User: The target is a putative bacterial MarR-family transcriptional regulator.

Target sequence: MHAPAHPGEFITETYLEELGLSGRQLAAALGVAPSTVSRLLRGDSGVTGEMAVRLSAALGTSPELWMNMQKNYDLWEASQRVDVTQVHALWRAPGAEGSPDSPDSRITGGAS

Starting binder: SRAVRELVRLLDEAVARNDRASAERFIRAIRENAAALGLDVEGYVAEAEELIRRSGDPTDALVQLLRAFIRLARQ

The two are predicted to dock like this:
Amino acid sequence: MHAPAHPGEFITETYLEELGLSGRQLAAALGVAPSTVSRLLRGDSGVTGEMAVRLSAALGTSPELWMNMQKNYDLWEASQRVDVTQVHALWRAPGAEGSPDSPDSRITGGAS
Amino acid sequence: SRAVRELVRLLDEAVARNDRASAERFIRAIRENAAALGLDVEGYVAEAEELIRRSGDPTDALVQLLRAFIRLARQ
């Protein structure tokens, strides 16, 4: 699975570099301190709901874009670290793997 | 172009409401409009379609198409 887009890198590459905007100009547009932007761009802080609203207003996208991007990155990063085989399921997914009653579907009747 | 900008806006709305089917239609329309303009954005569009196909979540597809849109604004 490819790493999803990182919000700070996306802002830097797509808006600052391509449009020639400085971090100071972005901070002014967002109504925040330049240090707040620096932490966001470096990934030292994530996109909060408040920041998503500010980014949406400044850059013309929906706040959901920013929240989704942050969520996807965080979930991808966690998936690289968390071993779910040691997590106990409280709700059983349909067709759970490893059930002794599940037939092996590798038997093919039409393979060329 | 104005048509591509409107399609990106519509895609953004589809992403916001998690409407995969609409997002796929808008991405295809973006491809057609970019091709008609002779713009070299096919790499971004192809990747956007693949991202939706693999994950079902159109968020990173929109990210790729925003990259393409911003390049157009530079020209």

Model: Every structure and outcome here is computed, with no laboratory measurement behind it.

User: Is binding to the target enhanced by mutating the binder's Val8 to Ile?

Model: Yes, predicted binding is enhanced, and this variant becomes the incumbent. Neither side chain at this helix 1 position keeps steady contact with the target, so the contacts don't explain the gain.

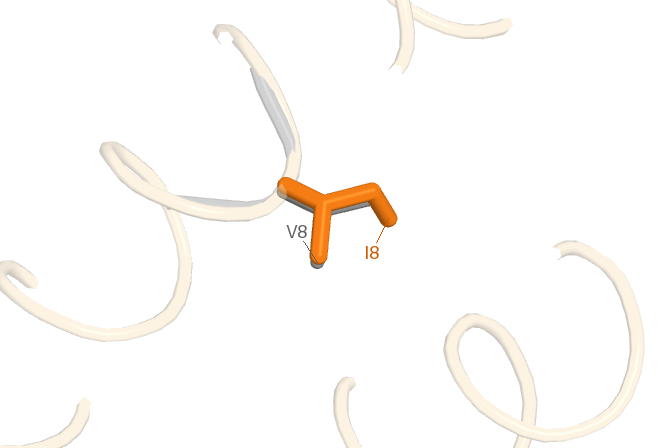
Val8 to Ile, with the old side chain gray and the new one orange; target residues, blue in close-ups, are too distant to appear. In every panel, a dashed line is a polar contact in that particular model; the text goes by what most predictions agree on, which may be fewer bonds.

User: Does Leu72 to Glu confer improved recognition of the target?

Model: No, predicted recognition worsens. Neither residue at this helix 4 position steadily touches the target, but binder Val63 loses contact with target Ala5. Replacing a hydrophobic side chain with a charged one may disturb how the helix sits.

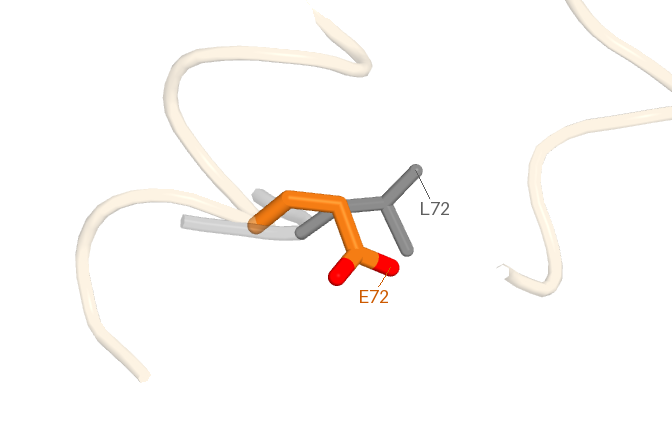
Leu72 to Glu, with no target residue near enough to draw.

User: Is Ile52 to Leu a gain-of-affinity mutation?

Model: No, predicted affinity is about the same, so Ile52 stays. This exchanges similar hydrophobic residues in helix 3, and neither has a lasting target contact.

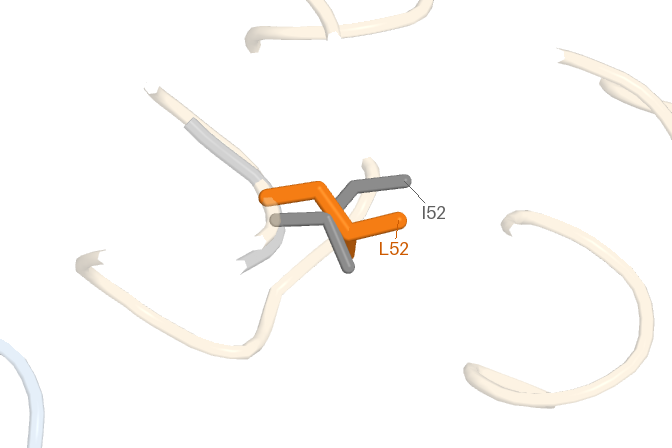
Ile52 to Leu, with no target residue close by.

User: Verdict on Ala16 to Gly?

Model: Neutral, as modelled. Ala16 in helix 1 rests against target Glu64, which glycine only grazes. Losing that methyl group seems to cost little, and the incumbent stands.

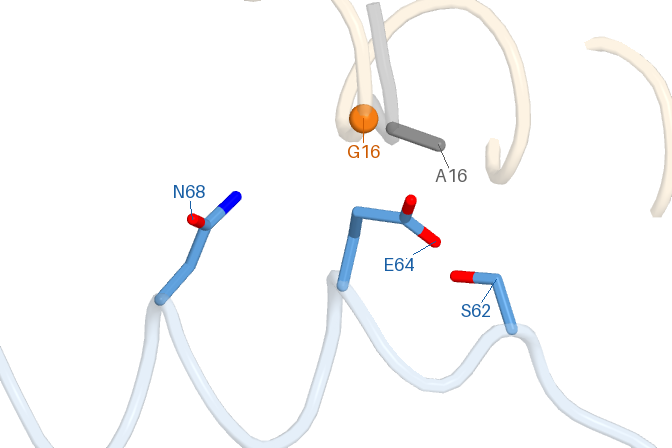
Ala16 to Gly beside target Ser62, Glu64 and Asn68.

User: Does combining Ala16 to Arg, Thr59 to Tyr and Arg74 to His sacrifice binding strength?

Model: Yes, much of the predicted strength is sacrificed. In the incumbent, Ala16 touches target Glu64, while on helix 4 Thr59 hydrogen-bonds to target Asn68 and Arg74 forms a salt bridge with target Glu18. The variant cannot be placed reliably on the target. Crowding and a lost charge pair are plausible causes, but no single mutation can be blamed.

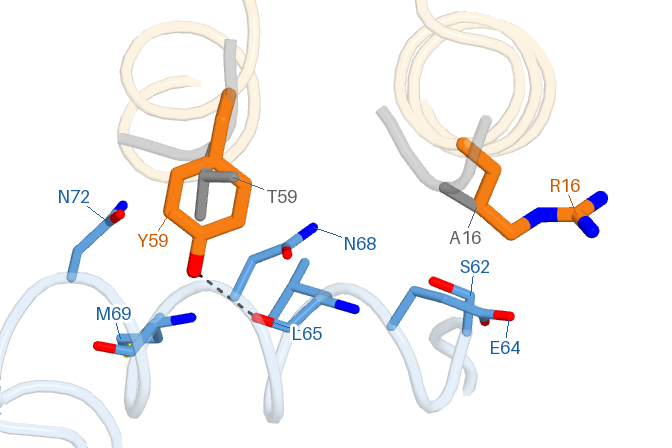
Thr59 to Tyr and Ala16 to Arg, with target Ser62, Glu64, Leu65, Asn68, Met69 and Asn72.

User: Tell me whether Thr59 to Asn affects how the binder binds the target.

Model: It seems to: predicted binding weakens. Threonine hydrogen-bonds to target Asn68 and lies against both it and Met69. Asparagine touches target Leu65 and Asn68 but loses the bond and the Met69 contact. Threonine's hydroxyl and methyl may better suit this partly polar, partly hydrophobic patch.

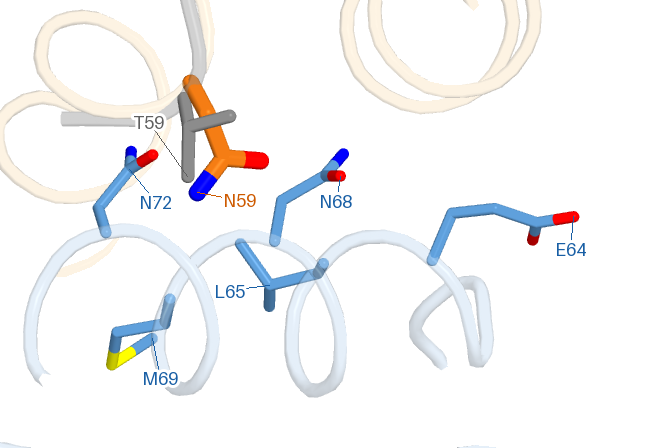
Thr59 to Asn near target Leu65, Asn68 and Met69.

User: Is binding enhanced by the Leu66 to Trp variant?

Model: No, it is predicted to diminish. Leu66 in helix 4 sits against target Phe10. Tryptophan keeps that contact and hydrogen-bonds to target Thr14, but the binder shifts, and helix 1 loses packing against target Thr61, Ser62 and Glu64. The large ring appears to gain a local contact at the expense of the overall fit.

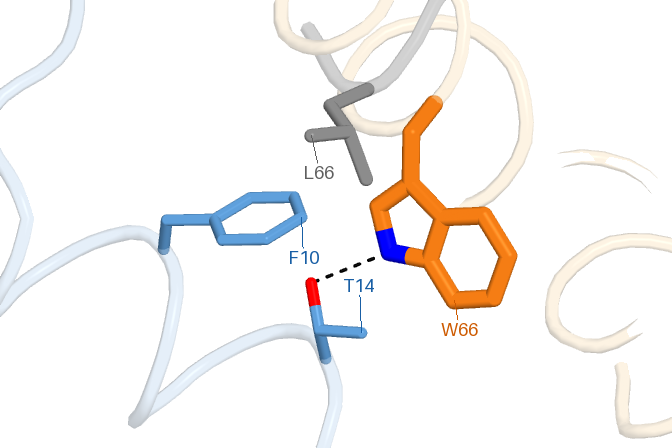
Leu66 to Trp with target Phe10 and Thr14, the old binder overlaid on the new pose.

User: Does Leu66 to Pro confer improved recognition?

Model: No, predicted recognition worsens sharply. Where leucine meets target Phe10 in the incumbent, the variant has no dependable binding arrangement. Proline lacks the backbone hydrogen that a helix needs, so it probably distorts helix 4.

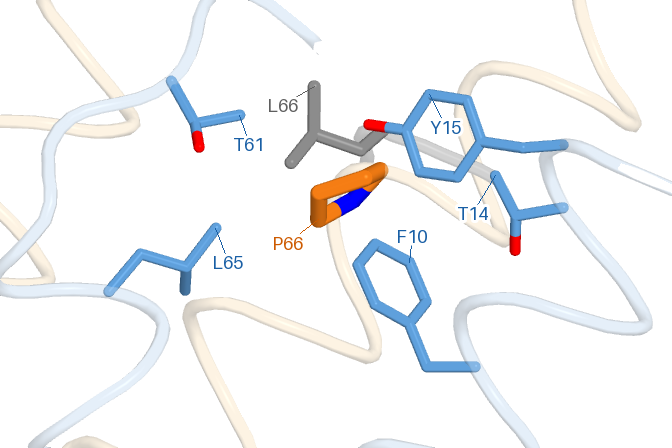
Leu66 to Pro overlaid on the earlier pose, near target Phe10, Thr14, Tyr15, Thr61 and Leu65.

User: Is Ala16 to Val a gain-of-affinity mutation?

Model: Yes, predicted affinity improves, and Val16 joins Ile8 in the incumbent. Like alanine, valine leans on target Glu64. With no new partner appearing, the gain may come from covering the nonpolar stem of that side chain more fully.

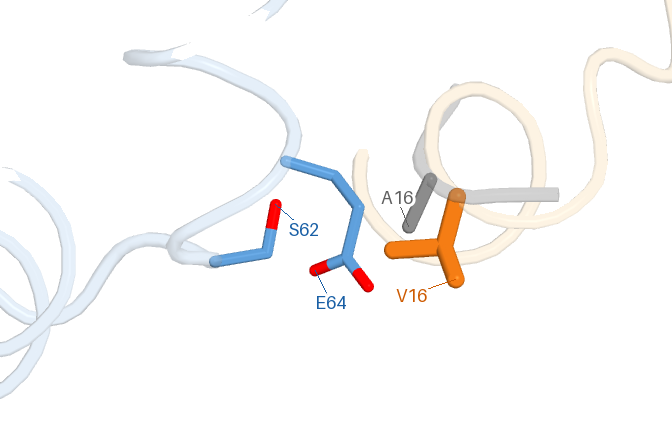
Ala16 to Val beside target Ser62 and Glu64.

User: Verdict on Asp12 to Glu?

Model: Strongly detrimental in the prediction. At this helix 1 position, both acids hydrogen-bond to the backbone and side chain of target Ser62. Elsewhere, binder Thr59 loses its bond to target Asn68. The extra methylene may strain the fit, though the contacts hardly explain so large a drop.

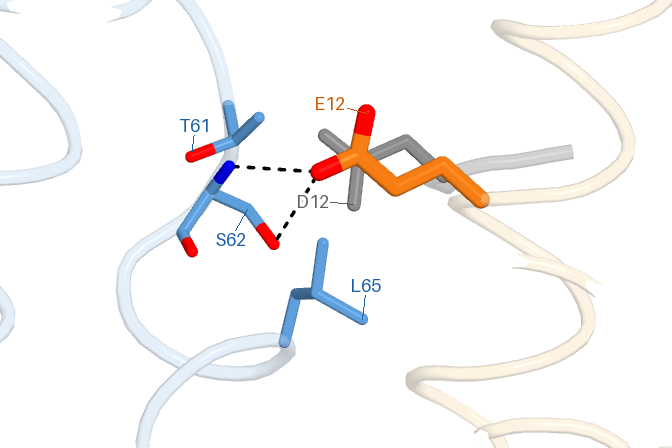
Asp12 to Glu with target Thr61, Ser62 and Leu65.

User: Do Thr59 to Asn, Asp60 to Asn and Leu66 to Val together sacrifice binding strength?

Model: Yes, predicted strength falls steeply. All three lie in helix 4. Asn59 bonds to the backbone of target Leu65 instead of to Asn68, Asn60 trades contact with target Pro4 for a bond to Asn72, and the shorter Val66 reaches target Phe10 but no longer Thr61. Asn59 is unfavorable alone in an earlier incumbent, so it may contribute here.

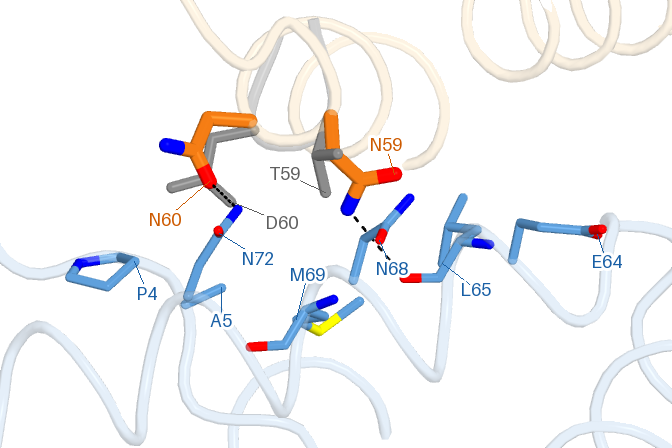
Thr59 to Asn and Asp60 to Asn, near target Pro4, Leu65, Asn68, Met69 and Asn72.

User: Tell me whether Val4 to Leu, Ile30 to Val and Leu51 to Gln together affect binding.

Model: They seem to: predicted binding improves greatly, and all three enter the incumbent. Val4 in helix 1 has no steady partner, whereas leucine reaches target Thr14, Glu18 and Leu19. Position 30 in helix 2 stays off the interface, and Gln51 in helix 3 just brushes target His2.

The binder also shifts, bringing its Arg5, Ile8 and Leu11 against target Leu19, Tyr15 and Phe10, respectively. In exchange, binder Val16, Leu62 and Arg67 lose packing contacts. Leucine's longer reach may draw helix 1 onto this hydrophobic patch, but no variant isolates it.

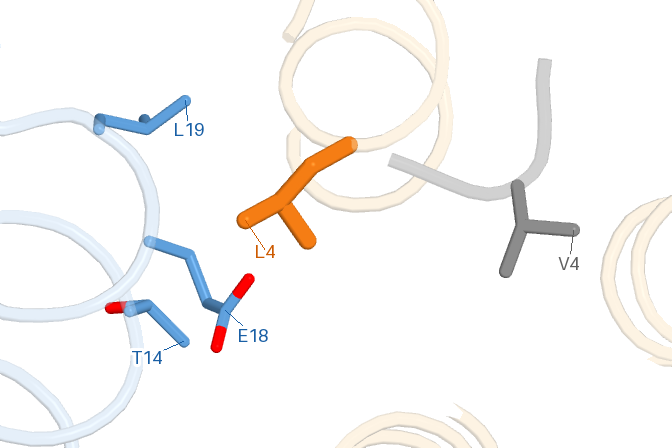
Val4 to Leu with target Thr14, Glu18 and Leu19, the old binder overlaid on the new pose.

User: Is binding enhanced by the variant with Asp57 to Trp, Thr59 to Gln and Arg74 to Asn?

Model: No, predicted binding is greatly diminished. Asp57, in a binder loop, pairs with target Lys71 and hydrogen-bonds to Asn72, while tryptophan only skims the surface. Gln59 still bonds to target Asn68. Asn74 hydrogen-bonds to target Glu18 but loses arginine's salt bridges to Glu17 and Glu18. Lost charge pairing may matter, though the mutations' effects are entangled.

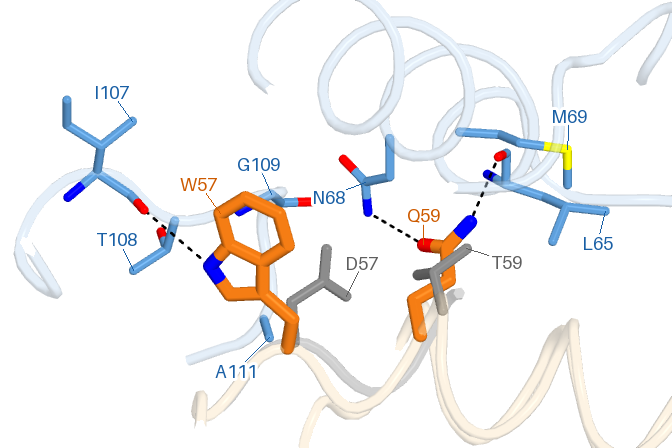
Thr59 to Gln and Asp57 to Trp, with target residues including Leu65, Asn68 and Met69.

User: Do Ile8 to Leu, Asp12 to Glu and Gln64 to Asn confer improved recognition?

Model: No, modelled recognition worsens. Leu8 keeps target Tyr15 and adds Phe10, and Glu12 retains the bonds to target Ser62. On helix 4, the shorter Asn64 loses glutamine's bond to the backbone of target Ala3, and binder Asp60 switches its bond from target Ala5 to Asn72. A looser hold on the target's N-terminal loop is one possible cause, and Glu12, unfavorable earlier, is another.

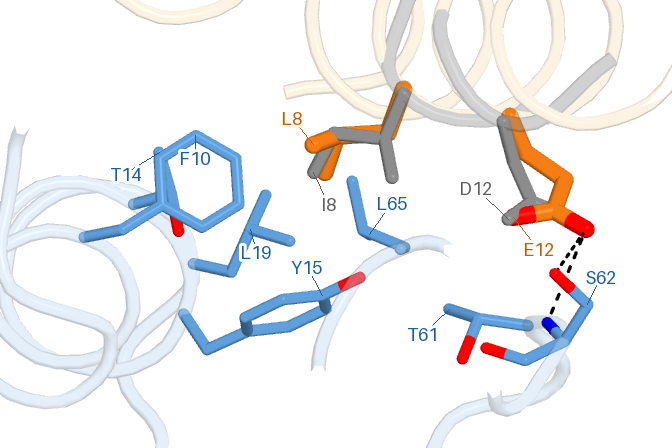
Asp12 to Glu and Ile8 to Leu, near target Phe10, Tyr15, Thr61 and Ser62.

User: Is Asp12 to Val a gain-of-affinity mutation?

Model: No, computed affinity is essentially unchanged, and Asp12 stays. Valine still nestles against target Thr61 and Ser62 but cannot make aspartate's hydrogen bonds. Binder Arg71 also loses its salt bridge to target Glu13. In this pose, a compact fit at position 12 may matter more than hydrogen bonding.

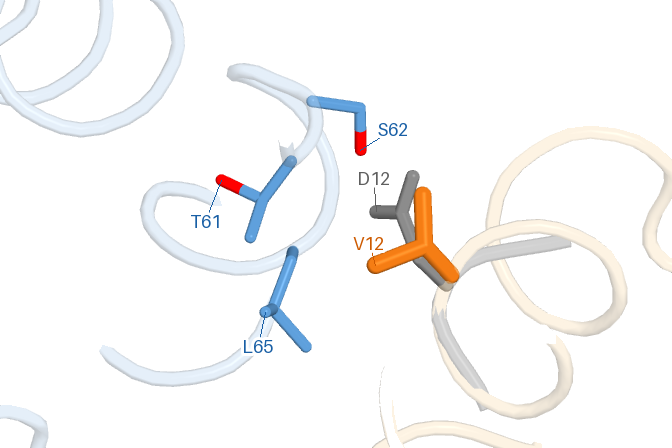
Asp12 to Val with target Thr61, Ser62 and Leu65.

User: Verdict on Leu11 to Met?

Model: Neutral by prediction, so Leu11 remains. Both side chains reach from helix 1 to target Phe10 and Leu65, which suggests that either similarly sized hydrophobic residue fills the space.

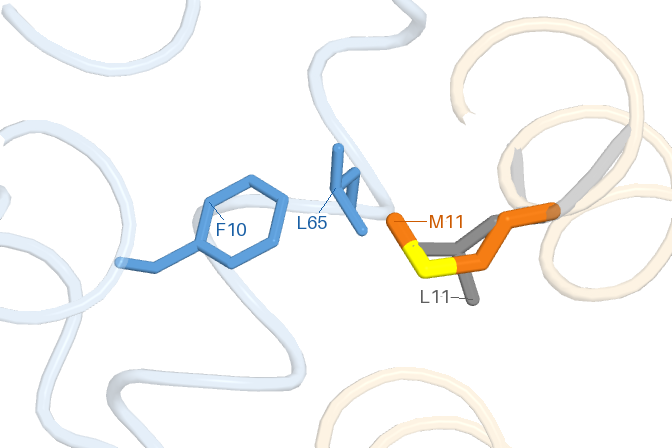
Leu11 to Met beside target Phe10 and Leu65.

User: Do Leu4 to Val, Ile8 to Val and Val30 to Ile sacrifice binding strength?

Model: Yes, a great deal of predicted strength is lost. Val4 gives up target Thr14, Glu18 and Leu19, Val8 gives up target Tyr15, and position 30 still has no steady partner. The binder shifts, its Arg5 and Leu11 disengage, and its Val16 returns to target Glu64. This supports a role for longer hydrophobic side chains on helix 1, without separating the mutations. Binder Gln51, still present, does not hold the pose by itself.

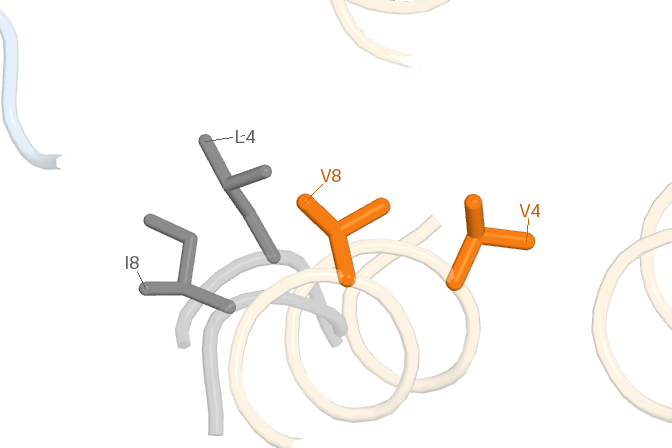
Leu4 to Val and Ile8 to Val, the old binder overlaid on the new pose, with no target residue near enough to draw.

User: Tell me whether Arg5 to Glu affects binding.

Model: It doesn't appear to in the prediction, so Arg5 stays. Either residue at this helix 1 position lies against target Leu19. The contact probably uses the side chain's carbon stem, making its charge unimportant.

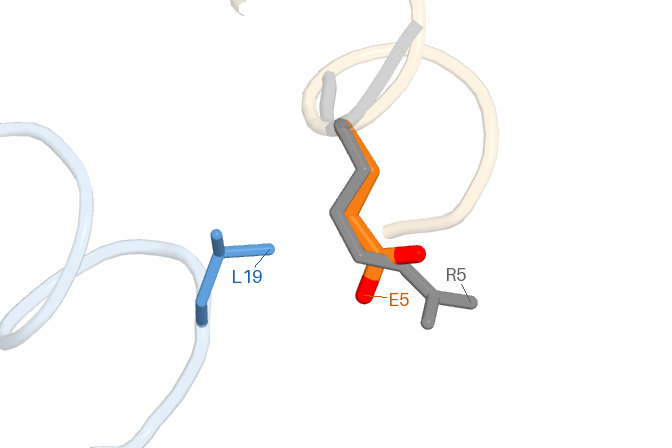
Arg5 to Glu beside target Leu19.

User: Is binding enhanced by the Asp57 to Ala variant?

Model: No, predicted binding is essentially unaltered, and the incumbent stands. Alanine loses the links to target Lys71 and Asn72, instead touching Ala111 and Ser112 at the target's C-terminus. Those polar links look dispensable, so the earlier drop with binder Trp57, Gln59 and Asn74 more likely reflects tryptophan's bulk or the other two mutations.

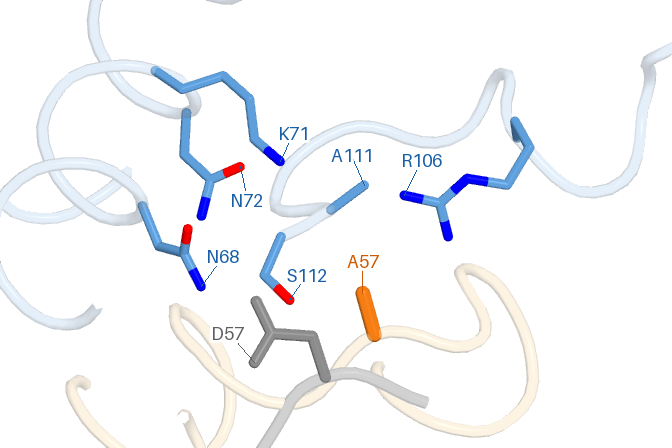
Asp57 to Ala near target Lys71, Asn72, Ala111 and Ser112.

User: Which design is best overall?

Model: The incumbent carries Val4 to Leu, Val8 to Ile, Ala16 to Val, Ile30 to Val and Leu51 to Gln. It is predicted to bind far better than the starting binder, with a confidently modelled interface.

Final binder: SRALRELIRLLDEAVVRNDRASAERFIRAVRENAAALGLDVEGYVAEAEEQIRRSGDPTDALVQLLRAFIRLARQ

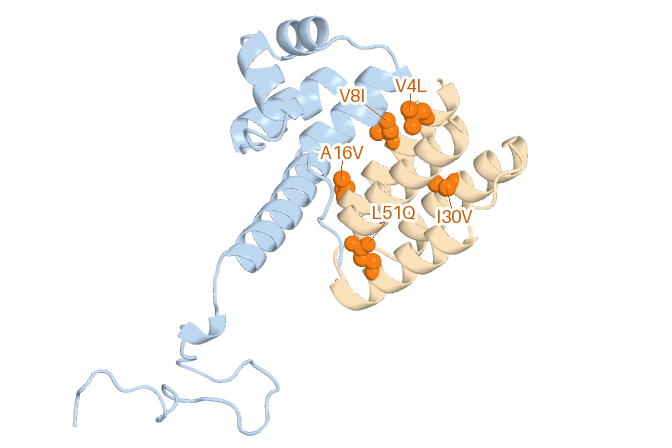
The final complex, with the target pale blue, the binder pale orange and side chains that differ from the start as orange spheres.

User: What does this target want from a binder?

Model: The predictions favor helices 1 and 4 jointly covering the target's hydrophobic Phe10, Tyr15, Leu19, Leu65 and Met69. On the binder, that means Leu4, Ile8 and leucine or methionine at 11, alongside Val63 and Leu66. Position 12 accepts compact aspartate or valine.

Around that core, they favor small, polar Thr59 facing target Asn68. Binder Asp60 and Gln64 bond to the target's N-terminal backbone, and binder Arg67, Arg71 and Arg74 complement target Glu9, Glu13, Glu17 and Glu18, although none of those five binder residues is tested alone. Charge at binder positions 5 and 57 seems to matter little.

The predictions disfavor tryptophan or proline at binder position 66, asparagine at 59, glutamate at 12 or 72, and the combinations that shorten positions 4 and 8 or remove Arg74.